Interviewer: The target is a saccharopine dehydrogenase NADP-binding domain-containing protein from Rothia terrae, possibly just one domain of it.

Target sequence: MKNVSVLIGAGSIGEAIIRRITTGHTVIVADLNRDNAQRVVETLLNAGFDAQATTVDLAQRASIQELADLASSLGAVTNVI

Starting antibody Fv: VH: QVQLQQPGTDLVKPGASVKLSCKASGYTFTDYNIHWVKQRPGQGLEWIGNIDAGDGYTNQNEKFKNKATLTVDKSSSTAYMHLSSLTSEDSAVYYCAIDANGEDYWGQGTTLTVSS VL: DIVMTQSQKFMSTSVGDRVSVTCKASQNVYGYVAWYQQKPGQSPKALIYSASNRFSGVPDRFTGSGSGTDFTLTISDVQSEDLTEYFCEQDLRLTRTFGGGTKLEIK

Folding the sequences together gives this model.
């Protein structure tokens, strides 16, 4: 079973955020704009991480629950950043 | 209602440049990236790139790195794609599109013909 | 780039039938596949996102399935307006890529 890290907010992603992600984790990047999340995911995939982009609206409980359900479907959620 | 308005046709000569427009309405322009897609008859769809309408950051297919330049004008809610050094290979329909959280909106496309 | 292959360029079917359009990715795209319909002279219209979710207003006779590398768009109870072209697309990676298309024709 894979451990899952969830990154919320696809603002600028520096090398420091990449270093916080444990090697071997599956990464979900979530943002209100999925295209922005996908920009971050591209950096992660190029660095050898297993990653995917999705949307989240933090003002909506249902959206947050959908993100949690996605993350749980991929493995054990151990980090939320 | 969300709309992306594109001119229907453009005719240009080889070697010239053209700037294709995509005028957005019915949503907050800076909320979504504008994607550009090329379609040649019989050759399917090719993703050119997208641009963040808020800050102008572009993501681009490497194949189009030296062909296409994407910009936005926030004051007119218009995205532009500049195509340079036109050849017959650039004759195609060009679409702009947005993906707005489970909703998909496409312009009607601009048919570009590069002919002498 | 991730290559999306639709091995059948043309498929024959009849109104009322069930037909399945297939798409293969050159590498794992998880469930990040969309399906589009395109009628002659029109822009593409999205039918399915995330492999299996219908866009708003898409009839439930359109069903998407698959994960990993193998994906299917199934049209149950084919209607005459469905006899047109379908494309798959992956959007796992930043550079989106499309299948070559499958045209449904009357048998």
């Amino acid at each position: 079973m894979k451990n899952v890290s969830v990154l919320i907010g696809a603002g600028s992603i520096g090398e420091a955020i990449i270093r916080r992600i444990t090697t071997g984790h599956t990464v979900i990047v979530a943002d209100l704009n999925r295209d922005n999340a996908q920009r971050v995911v591209e950096t992660l995939l190029n660095a050898g991480f297993d990653a995917q982009a999705t949307t989240v609206d933090l003002a909506q409980r249902a959206s947050i629950q959908e993100l949690a359900d996605l993350a749980s479907s991929l493995g054990a959620v151990t980090n939320v950043i | 209602q969300v709309q992306l308005q594109q001119p229907g046709t453009d005719l240009v000569k080889p070697g010239a440049s053209v700037k294709l427009s995509c005028k957005a309405s019915g949503y907050t322009f800076t909320d979504y990236n504008i994607h550009w897609v090329k379609q040649r008859p019989g050759q399917g769809l090719e993703w050119i790139g997208n641009i963040d309408a808020g800050d102008g950051y572009t993501n681009q297919n490497e194949k189009f790195k030296n062909k296409a330049t994407l910009t936005v004008d926030k004051s007119s809610s218009t995205a532009y794609m500049h195509l340079s050094s036109l050849t017959s290979e650039d004759s195609a329909v060009y679409y702009c599109a947005i993906d707005a959280n489970g909703e998909d909106y496409w312009g009607q496309g601009t048919t570009l013909t590069v002919s002498s | 780039d991730i290559v999306m292959t639709q091995s059948q360029k043309f498929m024959s079917t009849s109104v009322g039938d069930r037909v399945s359009v297939t798409c293969k990715a050159s590498q794992n795209v998880y469930g990040y596949v969309a399906w589009y319909q395109q009628k002659p002279g029109q822009s593409p219209k999205a039918l399915i996102y995330s492999a299996s979710n219908r866009f708003s207003g898409v009839p439930d006779r359109f069903t998407g399935s698959g994960s990993g590398t193998d994906f299917t768009l199934t049209i149950s109870d084919v209607q005459s307006e469905d006899l047109t072209e379908y494309f798959c697309e992956q959007d796992l990676r930043l550079t989106r890529t499309f299948g070559g298309g499958t045209k449904l024709e009357i048998k």

How does this design sit?

Designer: Light-chain CDR-L3 meets the target's helical residues R34, D35, Q38, E42, L45 and N46, while CDR-L1 reaches D50, Q52 and A53. The heavy chain contacts target N33, D35 and R39. Numbering is sequential along each chain. All structures and binding effects here are computed, and none has been tested experimentally.

Interviewer: Light-chain Y32 rests against target R34 and Q52, hydrogen-bonding to Q52 and the A53 backbone. What does Y32->N do?

Designer: The variant is expected to be a stronger binder and becomes the current lead. Asparagine keeps only the Q52 bond, but light-chain D91 now nestles against target R34. Perhaps the smaller residue lets its neighbors settle.

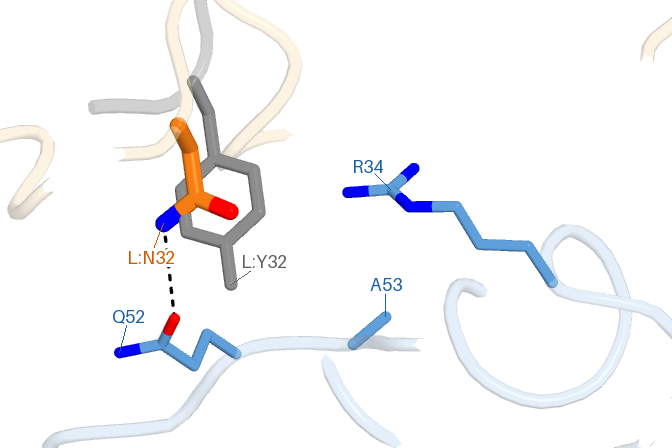
Light-chain Y32->N beside target R34, Q52 and A53, with the old side chain gray, the new orange and the target blue. Throughout, dashed lines are the polar contacts of just the one model drawn; some don't hold up in repeat predictions, and the text doesn't count them.

Interviewer: Light-chain L92 touches target Q52, and its backbone bonds to Q38. What about L92->Y?

Designer: A stronger binder is expected, so this change carries forward. Tyrosine retains both contacts and reaches target L45, probably covering more nonpolar surface. Heavy-chain D55 also gains a salt bridge to target R39.

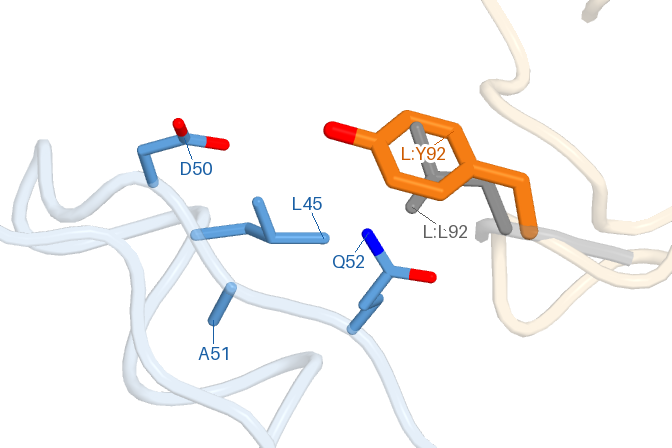
Light-chain L92->Y with target L45, D50, A51 and Q52.

Interviewer: Light-chain Y49, in the framework, grazes target E66. And Y49->F?

Designer: Predicted binding is about the same, and the current lead stays. Phenylalanine makes no lasting contact, suggesting the hydroxyl contributes little.

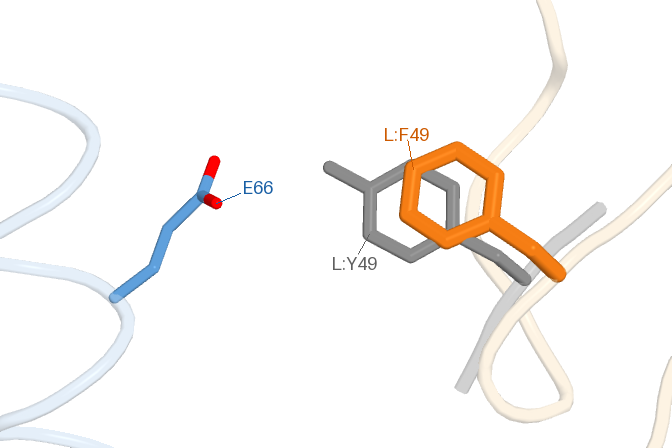
Light-chain Y49->F near target E66.

Interviewer: Heavy-chain Y32 lies against target N33, while D52 forms a salt bridge with target R39 and Y57 leans on it. What about Y32->H/D52->P/Y57->S?

Designer: That variant is expected to be a weaker binder. Histidine and proline only brush their partners, and serine bonds to R39 through its backbone. Losing the salt bridge and ring contacts plausibly hurts, but no single change can be blamed.

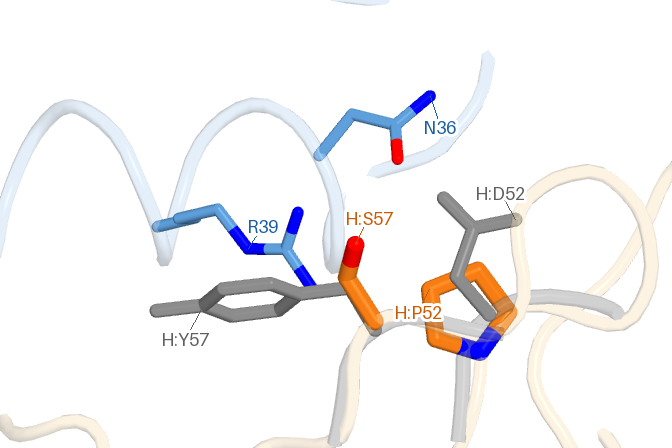
Heavy-chain D52->P/Y57->S with target N36 and R39.

Interviewer: Light-chain R93 pairs with target E42, lies along L45 and hydrogen-bonds to N46. How does R93->Q fare?

Designer: It is expected to be a much weaker binder. Glutamine loses all of that and merely skims target Q38. It apparently lacks the reach and positive charge this stretch of helix favors.

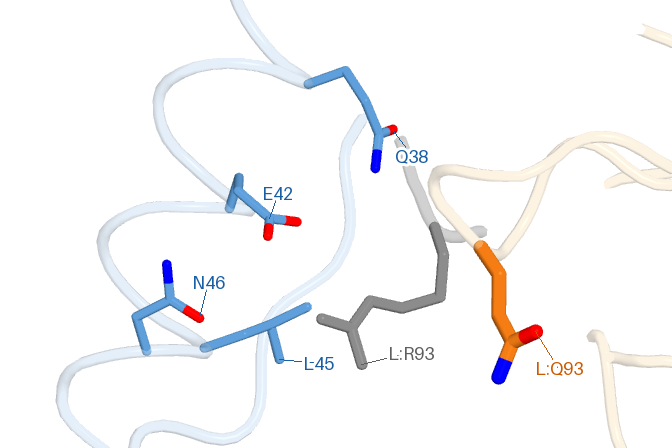
Light-chain R93->Q with target Q38, E42, L45 and N46.

Interviewer: Light-chain N32 currently hydrogen-bonds to target R34 and Q52. What happens with N32->S?

Designer: The prediction is a weaker binder, so asparagine stays. Serine is probably too short to keep those bonds, so shrinking this position helps only so far.

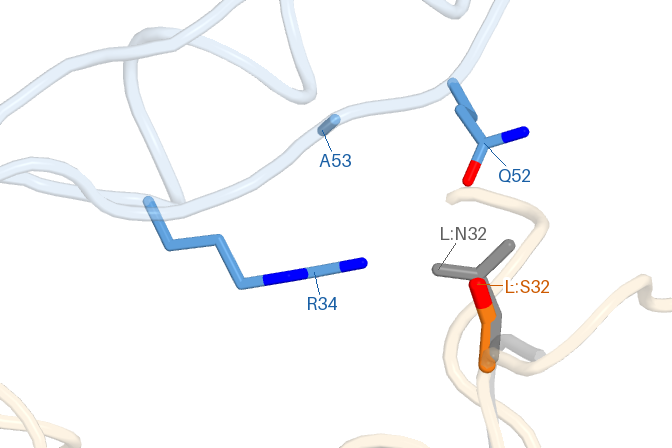
Light-chain N32->S with target R34, Q52 and A53.

Interviewer: Heavy-chain Y57 leans on target R39. What about Y57->F alone?

Designer: Expected binding hardly moves, and tyrosine remains. Phenylalanine lies against R39 too, so the hydroxyl seems dispensable.

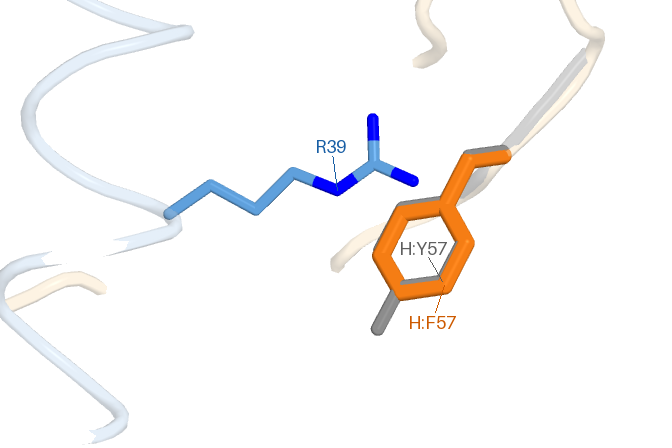
Heavy-chain Y57->F beside target R39.

Interviewer: And heavy-chain Y32->F, where the ring sits against target N33?

Designer: It should bind about as well as the current lead, which stands. The ring contact persists, probably explaining the tie, and heavy-chain N33 gains a hydrogen bond to target N33 without evident benefit.

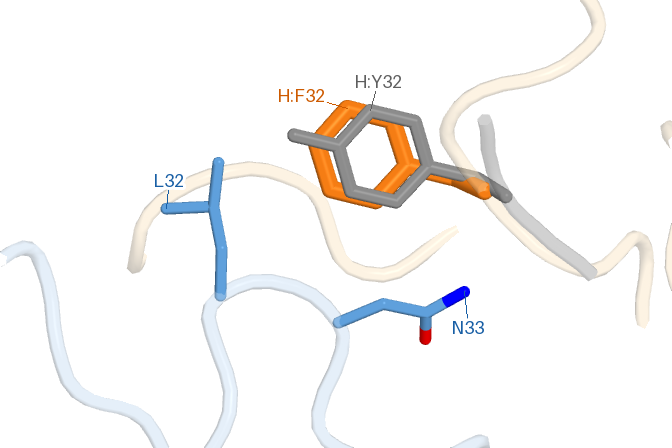
Heavy-chain Y32->F with target L32 and N33.

Interviewer: Consider heavy-chain D31->Y with light-chain Y49->R/R93->E. D31's backbone bonds to target N33, Y49 grazes E66, and R93 holds E42, L45 and N46.

Designer: A much weaker binder is expected. Tyrosine keeps the backbone bond and arginine forms a salt bridge to E66, but glutamate loses R93's contacts and brings a negative charge near target E42. Given the R93->Q result, position 93 is the likeliest cause.

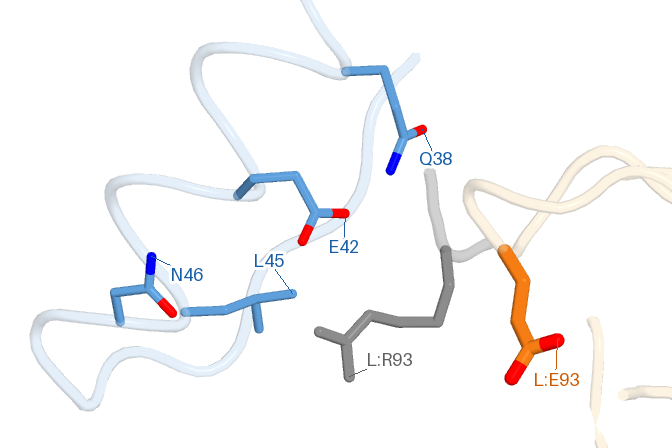
Light-chain R93->E with target Q38, E42, L45 and N46.

Interviewer: What about heavy-chain Y57->E with light-chain Y30->F/Y92->F? Y57 touches target R39; Y30 bonds to D50 and touches Q52 and L74; Y92 covers L45 and Q52.

Designer: Predicted strength is roughly unchanged, so none is kept. Glutamate adds a salt bridge to R39, F30 retains only Q52, and F92 preserves the tyrosine's contacts. Gains and losses may cancel.

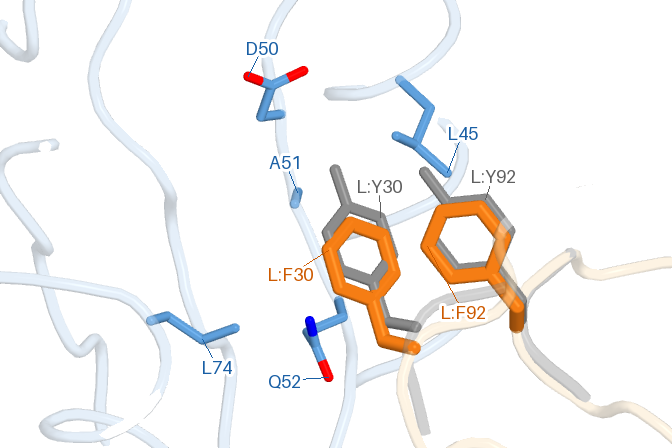
Light-chain Y30->F/Y92->F with target L45, D50, A51, Q52 and L74.

Interviewer: Take heavy-chain N101->G with light-chain Y49->K/R96->Y. N101 and Y49 lightly touch target L32 and E66, respectively. R96 pairs with target D35 but sits near the positive R34.

Designer: This is expected to be a stronger binder, and it becomes the current lead. Y96 hydrogen-bonds to R34 and rests against target Q38, while glycine skims L32 and T55 and lysine makes no steady contact. Relieving repulsion may outweigh the lost salt bridge, though no variant isolates that change.

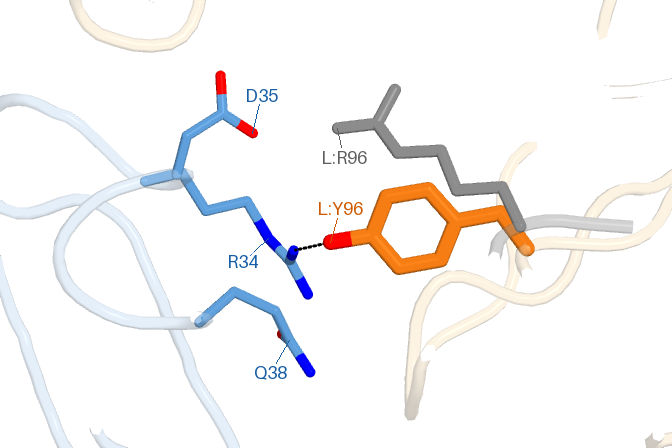
Light-chain R96->Y with target R34, D35 and Q38.

Interviewer: Light-chain N32 now bonds just to target Q52. What does N32->D do?

Designer: The variant is expected to be a far weaker binder. Aspartate makes no stable target contact, and heavy-chain contacts shift. Despite its similar size, it cannot donate a hydrogen bond, and its charge may sit poorly near light-chain D91.

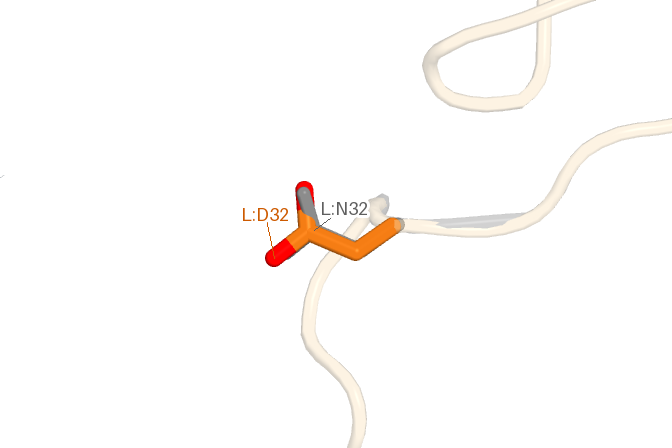
Light-chain N32->D, with the old binder laid onto the new pose and no target residue close enough to draw.

Interviewer: Heavy-chain H35 presses against target D35 and hydrogen-bonds to it. How about H35->R?

Designer: Expect a much weaker binder. The prediction finds no reliable way for it to sit, so its contacts are unknown. Arginine may be too long for this spot, despite its complementary charge.

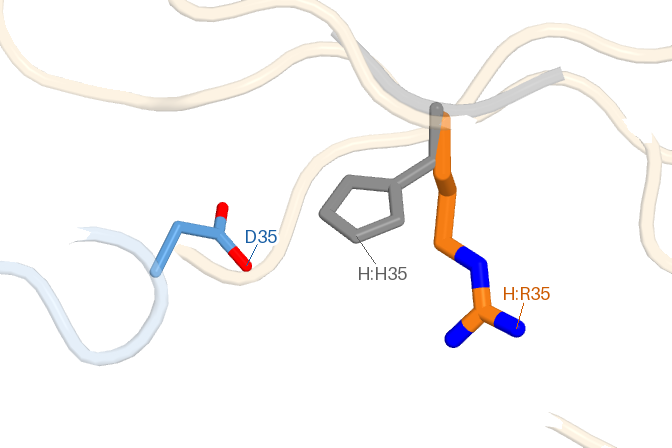
Heavy-chain H35->R near target D35, with the variant laid onto the earlier design's pose.

Interviewer: Light-chain Y30 now only brushes target D50, Q52 and L74. And Y30->K?

Designer: Predicted binding stays level, and the current lead holds. Lysine forms a salt bridge with D50, but water may compete with such a pairing at the interface's edge.

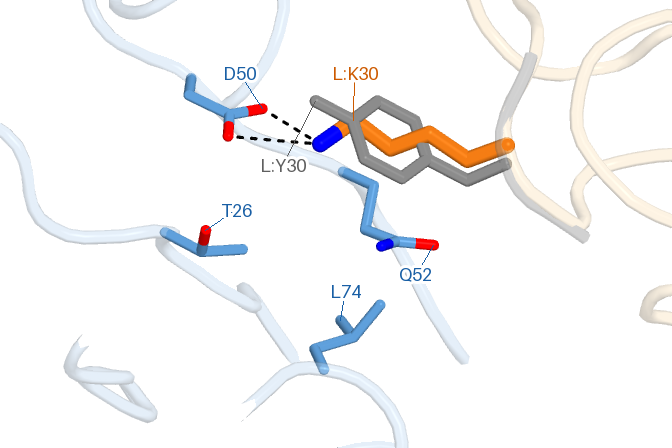
Light-chain Y30->K with target T26, D50, Q52 and L74.

Interviewer: What about heavy-chain N50->H/D99->L with light-chain N32->Q? N50 skims target D35, D99 skims R34, and N32 bonds to Q52.

Designer: Together they are expected to give a much weaker binder. Histidine and leucine make only faint contact with D35, while glutamine bonds to R34, Q52 and the A53 backbone. These richer contacts don't explain the decline, and the changes can't be separated.

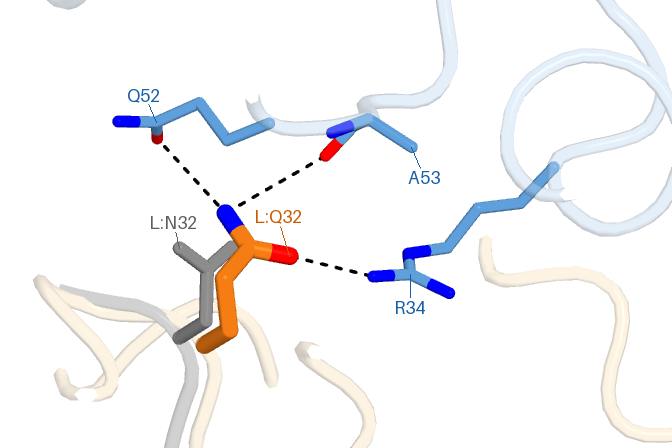
Light-chain N32->Q with target R34, Q52 and A53.

Interviewer: Which design is best overall?

Designer: The one combining heavy-chain N101->G with light-chain Y32->N/Y49->K/L92->Y/R96->Y. It is expected to be a far stronger binder than the start, and its interface is predicted with confidence.

Final sequences: VH: QVQLQQPGTDLVKPGASVKLSCKASGYTFTDYNIHWVKQRPGQGLEWIGNIDAGDGYTNQNEKFKNKATLTVDKSSSTAYMHLSSLTSEDSAVYYCAIDAGGEDYWGQGTTLTVSS VL: DIVMTQSQKFMSTSVGDRVSVTCKASQNVYGNVAWYQQKPGQSPKALIKSASNRFSGVPDRFTGSGSGTDFTLTISDVQSEDLTEYFCEQDYRLTYTFGGGTKLEIK

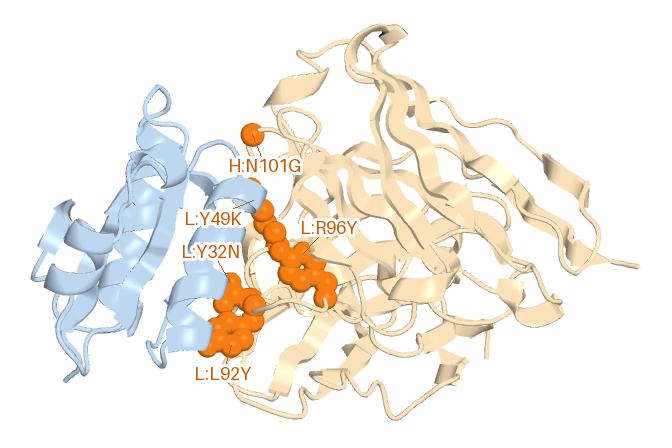
The final complex, with the target pale blue, the binder pale orange and side chains that differ from the start as orange spheres.

Interviewer: What does this target want from a binder?

Designer: On the light chain, the predictions favor arginine at 93 for target E42, L45 and N46, a small neutral amide at 32 for Q52, and an aromatic ring at 92. Around target R34, they favor light-chain D91 and, tentatively, tyrosine over arginine at 96. On the heavy chain, they favor histidine at 35 for target D35, with D52 and D55 flanking target R39. Heavy-chain 32 and 57 accept phenylalanine, and light-chain 30 and 49 look tolerant.

The predictions disfavor removing light-chain R93's positive charge, putting serine or aspartate at light-chain 32, and placing arginine at heavy-chain 35. An added salt bridge does not by itself promise stronger predicted binding.